The target is the Hpt domain protein from Desulfovibrio vulgaris.

Target sequence: MATLDVQVVLDRLHGDRAFLGELYETFLEDFERRMSRMTADFSSGDREALARQAHSLKGAAATIGATDLHLAAASLDALCRNRQEDEIPGQWGKVVHAAQDARDAMLAWLAEERAAAGSPANS

Starting minibinder sequence: MVTPEEAEKKFGDPFAYVIFSLVAKVARVYKSGKVSKKKAQAQVNEIAGHLLRLSKKEKSKKDAAILRLGYEELRKL

The two are predicted to dock like this:
């Protein structure tokens, strides 16, 4: 399962879970703005802009461990740069799905971290 | 302030983009006035501390340089 490989990123961060949480919160805060921008680029047919956004998303996804999203964004980037117009709408859909899955996985991880840290019952 | 795009280009590494996205967010919150100055400064100091500590542990010279530059950008605030 490569929706979100938390352990790979934690290893790179030398086990700093708090810092990883800050990285995920940062990605999530930008998520709606990023997806809105990419949707606009896709809908307008601006393949150069869409390629630039896909390239950026590809890099960010790799770093945070969102491997499915990374691969989907990399394919979209390549399709846009190679002008494979017939394939772009399908690949865009795959990017949207993978991005939503990555978002949900980050939210779930953060919720578990908050529950562990902020249990007011301290059972 | 170095943007996430500038950092990624400088280092040729998406790790730089992610680190500088966080740096930009912290700077934006600090400058926004949406939290108290004491809390904003504490957040800046906390994140800068993480960046510096990680930079000293990092075996990759490129990753260490990315983390150290992020630290230095936050110290400018």
């Amino acid at each position: 399962m490569a929706t979100l490989d938390v352990q790979v990123v934690l290893d790179r961060l030398h086990g700093d879970r708090a810092f990883l949480g800050e990285l995920y919160e940062t990605f999530l805060e930008d998520f709606e703005r990023r997806m809105s921008r990419m949707t606009a680029d896709f809908s307008s047919g601006d393949r150069e802009a869409l390629a630039r956004q896909a390239h950026s998303l590809k890099g960010a996804a790799a770093t945070i461990g969102a491997t499915d999203l990374h691969l989907a964004a990399a394919s979209l980037d390549a399709l846009c740069r190679n002008r494979q117009e017939d394939e772009i709408p399908g690949q865009w859909g795959k990017v949207v799905h993978a991005a939503q899955d990555a978002r949900d996985a980050m939210l779930a991880w953060l919720a578990e971290e908050r529950a562990a840290a902020g249990s007011p019952a301290n059972s | 302030m170095v943007t996430p795009e500038e950092a990624e280009k400088k280092f040729g590494d998406p790790f730089a983009y992610v680190i500088f996205s966080l740096v930009a967010k912290v700077a934006r919150v600090y400058k926004s006035g949406k939290v108290s100055k004491k809390k904003a400064q504490a957040q800046v100091n906390e994140i800068a501390g993480h960046l510096l500590r990680l930079s000293k542990k990092e075996k990759s010279k490129k990753d260490a340089a990315i983390l150290r530059l992020g630290y230095e950008e936050l110290r400018k605030l």

All structures and binding outcomes described here are computed, not measured.

What happens when the binder takes K to E at position 31 and L to N at position 54? The variant outperforms the starting design in silico and becomes the current lead. Position 31 makes no steady target contact either way. In the binder's third helix, L54 rests against the target's L13, H14 and F19. Asparagine gives up L13, keeps the other two and hydrogen-bonds to the target's D16. A smaller, polar side chain may suit this spot, though the two mutations are not tested separately.

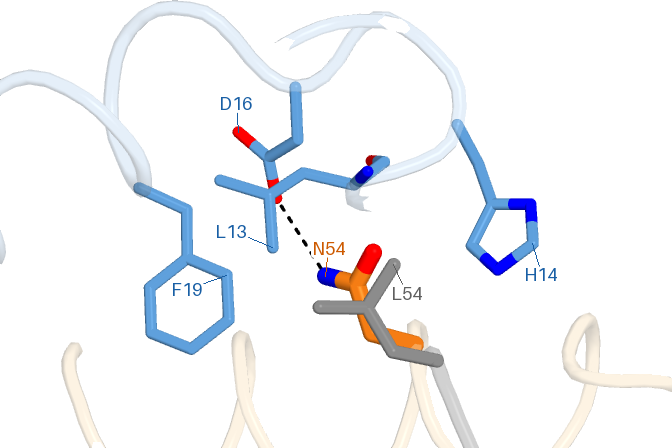
L to N at position 54 beside the target's L13, H14, D16 and F19, with the old side chain gray, the new one orange and target residues blue. These views use one predicted model apiece and draw its polar contacts as dashes; a bond that most other predictions lack is treated as absent in the text.

How does the current lead respond to F to L at position 15 and A to K at position 48? Predicted affinity is far lower. Binder F15, in the second helix, lies against the target's R12, L13 and T63, whereas leucine only grazes R12 and T63. Binder I19 also loses the target's F19. Position 48 has no steady contact, so the missing ring is the likelier cause.

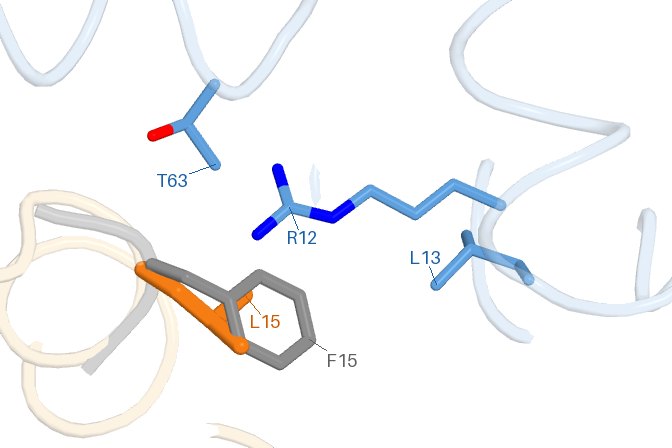
F to L at position 15, with the target's R12, L13 and T63.

What about N to E at position 45 with N to L at position 54? This variant underperforms the current lead in silico. Position 45 stays off the interface. The restored leucine regains the target's L13 but forfeits the hydrogen bond to D16. Binder K25 gains salt bridges to the target's E22 and E25, while binder D13 loses its bridge to the target's R12. The result is consistent with leucine being a poorer fit at 54.

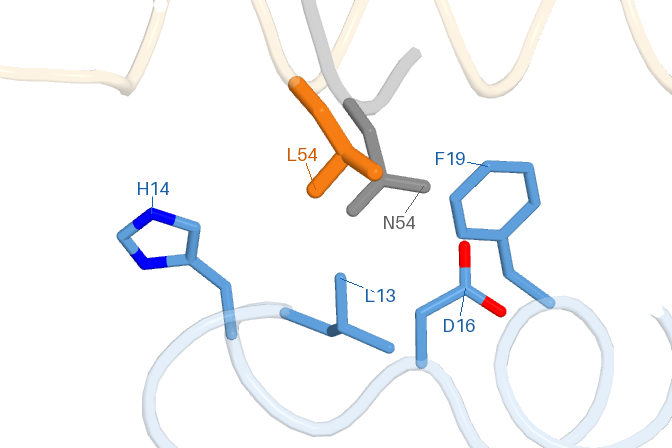
N to L at position 54, with the target's L13, H14, D16 and F19.

What does K to N at position 57 do alone? It lowers predicted affinity sharply. Both side chains, in the binder's third helix, touch the target's H14, but the binder shifts and its H50 loses the target's A18. Lysine's length or charge may help hold the arrangement, although the contacts do not show how.

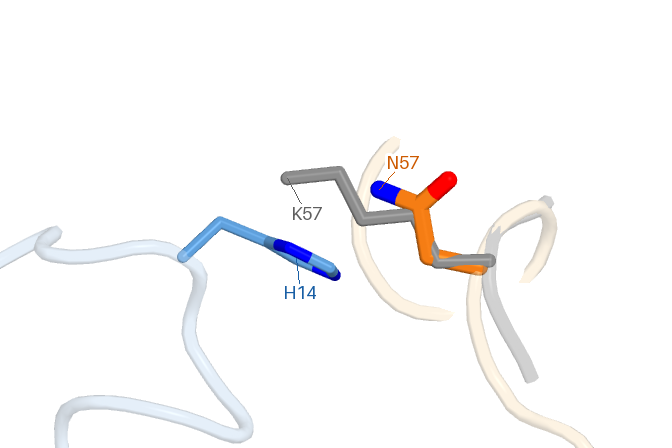
K to N at position 57 near the target's H14, with the old binder laid onto the new pose.

How do D to Y at position 13 and K to R at position 57 fare together? The variant underperforms badly in silico, with no reliable placement on the target. In the current lead, the binder's loop residue D13 forms a salt bridge with the target's R12, which tyrosine cannot make. Arginine keeps the charge at 57 but brings a broader tip near the target's H14. Either mutation could be responsible.

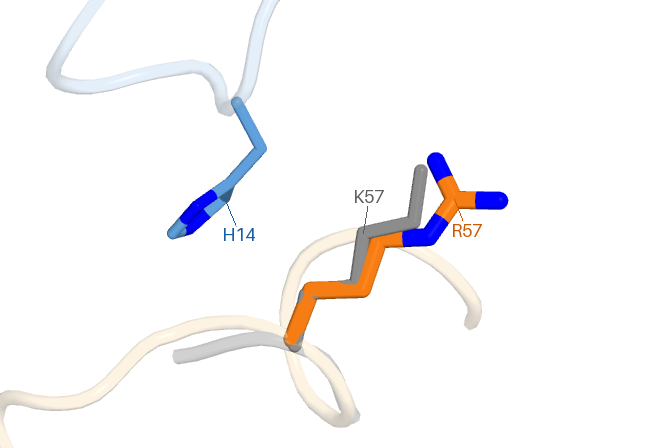
K to R at position 57 near the target's H14, with the variant laid onto the earlier design's pose.

What follows from F to N at position 15? Predicted affinity falls a long way. Asparagine hydrogen-bonds to the target's T63, but the packing against R12, L13 and T63 is gone. The binder shifts, losing its D13 salt bridge and its contacts from L22 to the target's L23 and from K25 to the target's T26. A small polar group apparently cannot replace the ring's broad surface.

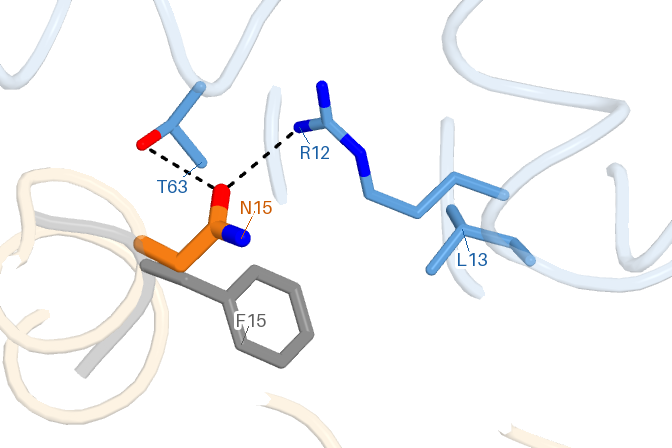
F to N at position 15, with the target's R12, L13 and T63.

What is the effect of K to Y at position 25? The variant falls far below the current lead in silico, and the model cannot settle on a binding arrangement. Binder K25, in the second helix, lies against the target's T26 and E29, in a stretch that also carries E22 and E25. A flexible, positive side chain probably suits this acidic surface better than a bulky neutral ring.

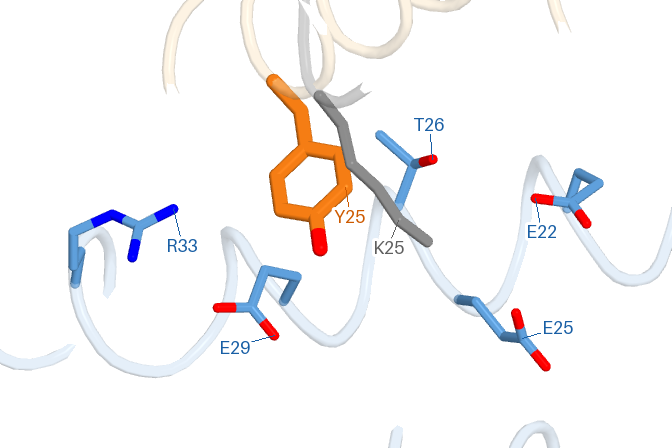
K to Y at position 25, with the target's E22, E25, T26, E29 and R33.

Where do I to F at position 19 and E to D at position 58 leave the design? Its predicted affinity is much lower, and its position on the target is uncertain. In the current lead, binder I19 meets the target's F19, and the binder's loop residue E58 hydrogen-bonds to the target's H14. Phenylalanine may crowd the hydrophobic center and aspartate may fall short of H14, but these effects cannot be separated.

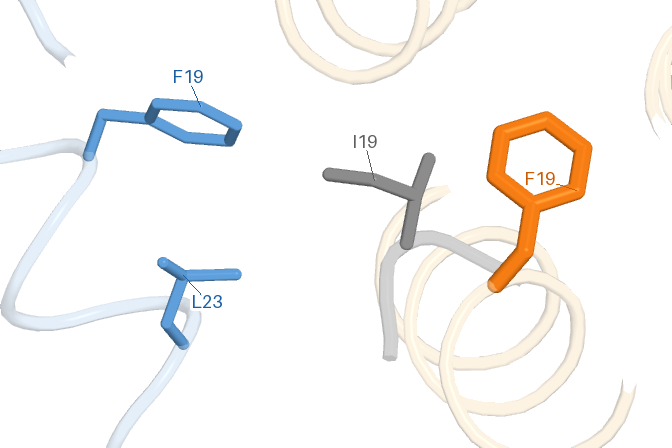
I to F at position 19, with the target's F19 and L23.

What comes of pairing F to N at position 15 with H to M at position 50? The pair underperforms heavily in silico and yields no dependable complex. Binder H50, in the third helix, hydrogen-bonds to the target's D16 and rests on A18 and F19. Methionine cannot supply that bond, but the mutation at 15 is already very costly alone, so this says little about position 50.

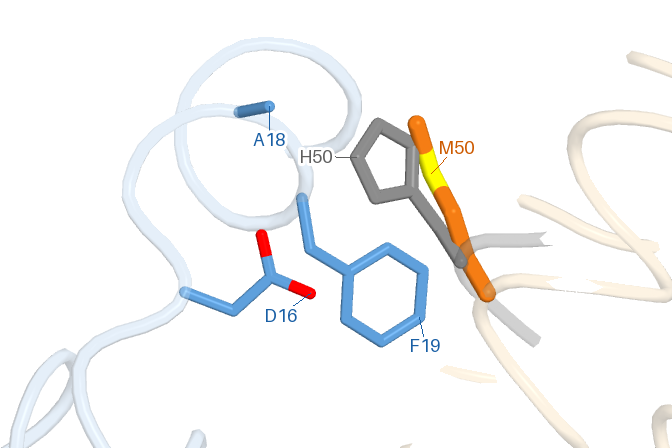
H to M at position 50, with the target's D16, A18 and F19.

How does N to L at position 54 do alongside A to S at position 65? Predicted affinity is lower than the current lead's. Position 65, in the binder's fourth helix, makes no steady contact. Leucine again trades the bond to the target's D16 for contact with L13, while binder H50 loses the target's A18 and binder L67 loses the target's F19. Two setbacks with different partner mutations point toward leucine itself.

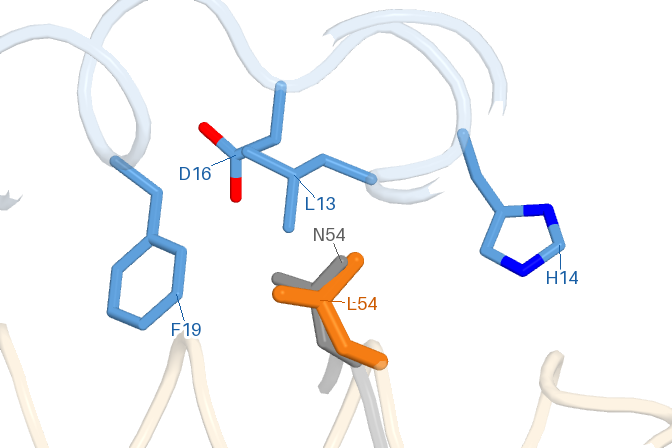
N to L at position 54, with the target's L13, H14, D16 and F19.

What does F to T at position 15 give? In silico it underperforms by a wide margin, and no trustworthy binding arrangement emerges. Threonine is presumably too short to span the target's R12, L13 and T63. Taken with leucine and asparagine, this suggests that the site needs a large, flat side chain.

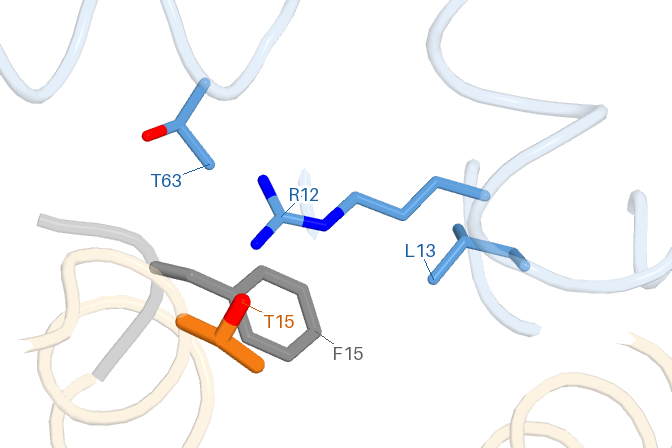
F to T at position 15 by the target's R12, L13 and T63, with the variant laid onto the earlier design's pose.

How does L to M at position 67 compare? Predicted affinity drops steeply. From the binder's fourth helix, L67 presses against the target's F19, which methionine only brushes. Both are hydrophobic, so leucine's branched shape may be what matters, though this small change in contact does not fully explain so large a loss.

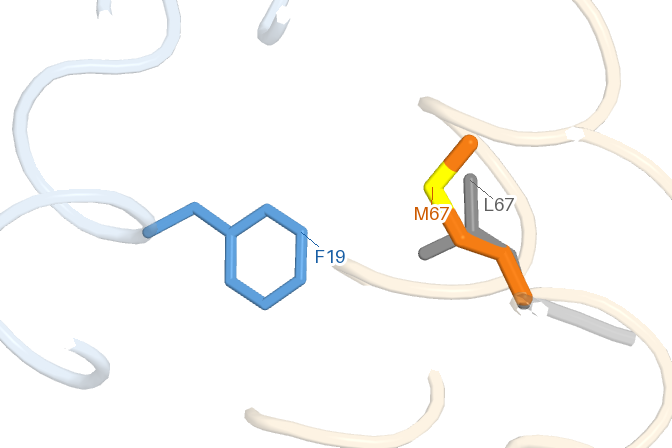
L to M at position 67, with the target's F19.

What happens with Q to W at position 43? The variant outperforms the current lead in silico and replaces it. Binder Q43, in the third helix, has no steady target contact, but tryptophan both lies against the target's E22 and hydrogen-bonds to it. The indole offers a broad face and an NH donor, a plausible match for glutamate. Binder I19 also takes up the target's L23 as binder V18 releases it, and binder L22 reaches the target's T26.

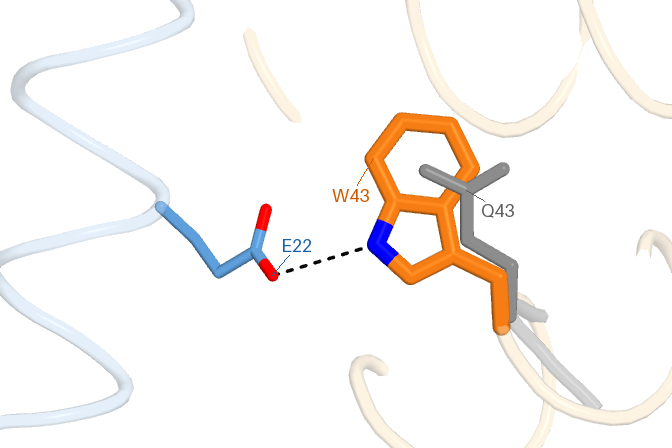
Q to W at position 43, with the target's E22.

What do S to Y at position 21 and R to H at position 28 bring? Predicted affinity is far below that of the current lead. Both sit in the binder's second helix. S21 skims the target's T26, tyrosine instead skims D30, and position 28 makes no steady contact either way. Binder I19 loses the target's L23. The added bulk may disturb how the helix sits, but the contacts leave the cause unclear.

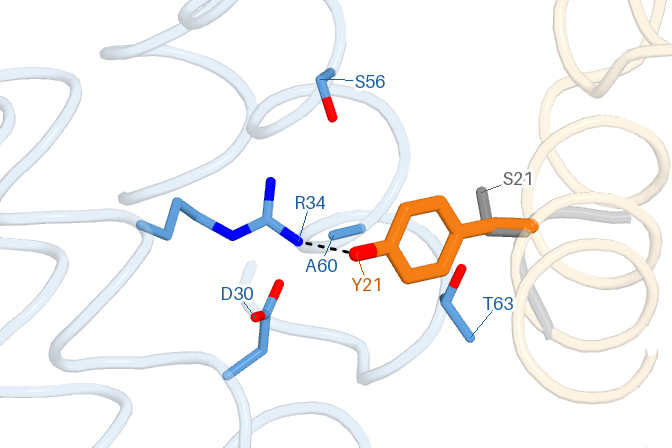
S to Y at position 21 near the target's D30, R34, S56, A60 and T63, with the old binder laid onto the new pose.

How about N to V at position 54 with E to S at position 58? Predicted affinity is higher, and this variant becomes the current lead. Valine lies against the target's L13 and F19, giving up H14 and the bond to D16. Serine loses glutamate's hydrogen bond to the target's H14, but binder K57 gains a backbone hydrogen bond there, and binder V18 regains the target's L23. Neither mutation can be credited alone. Still, the bond from 54 to D16 is evidently dispensable, and being smaller than leucine may be what asparagine and valine have in their favor.

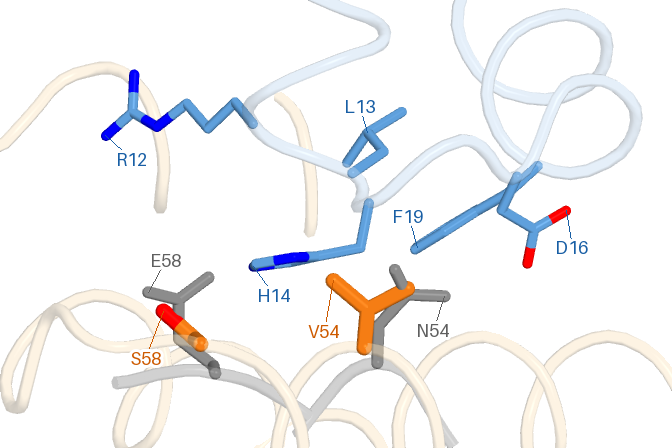
N to V at position 54 and E to S at position 58, with the target's R12, L13, H14, D16 and F19.

What does A to S at position 65 do by itself? Predicted affinity is essentially unchanged, and the current lead stays. Neither side chain makes steady contact with the target. Although the background now differs, this supports blaming leucine at 54 for the earlier paired result.

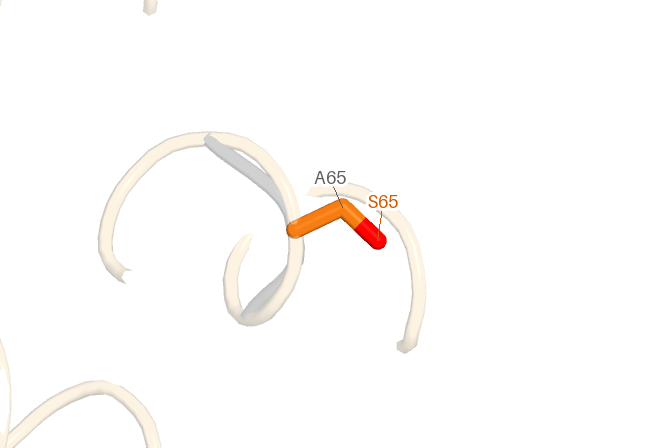
A to S at position 65, with no target residue close enough to be drawn.

The best design overall carries K to E at position 31, Q to W at position 43, L to V at position 54 and E to S at position 58. It far outperforms the starting design in silico, with a confidently predicted interface.

Final sequence: MVTPEEAEKKFGDPFAYVIFSLVAKVARVYESGKVSKKKAQAWVNEIAGHLLRVSKKSKSKKDAAILRLGYEELRKL

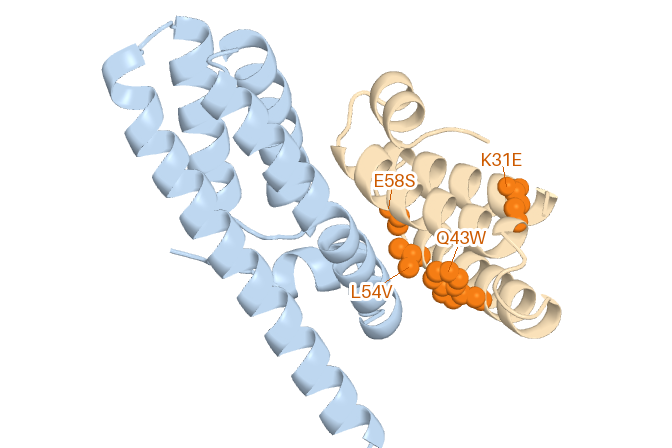
The whole final complex, with the target pale blue, the binder pale orange and side chains that differ from the start as orange spheres.

The predictions favor a binder that surrounds the target's F19 and L23 with aliphatic side chains, here V18, I19, L22, L51, V54 and L67, and lays the aromatic ring of its F15 across the target's R12, L13 and T63. Position 54 appears to prefer something smaller than leucine, and position 43 gains from a tryptophan that reaches the target's E22.

Around that core, the favored design pairs binder K25 with the target's E29, binder D13 and D63 with the target's R12, binder H50 with the target's D16, and binder K57 with the target's H14. The predictions argue against smaller side chains at 15, tyrosine at 25, asparagine at 57 and methionine at 67. Added bulk at 19 or 21 and loss of the acid at 13 also look unfavorable, though each is seen only alongside another mutation.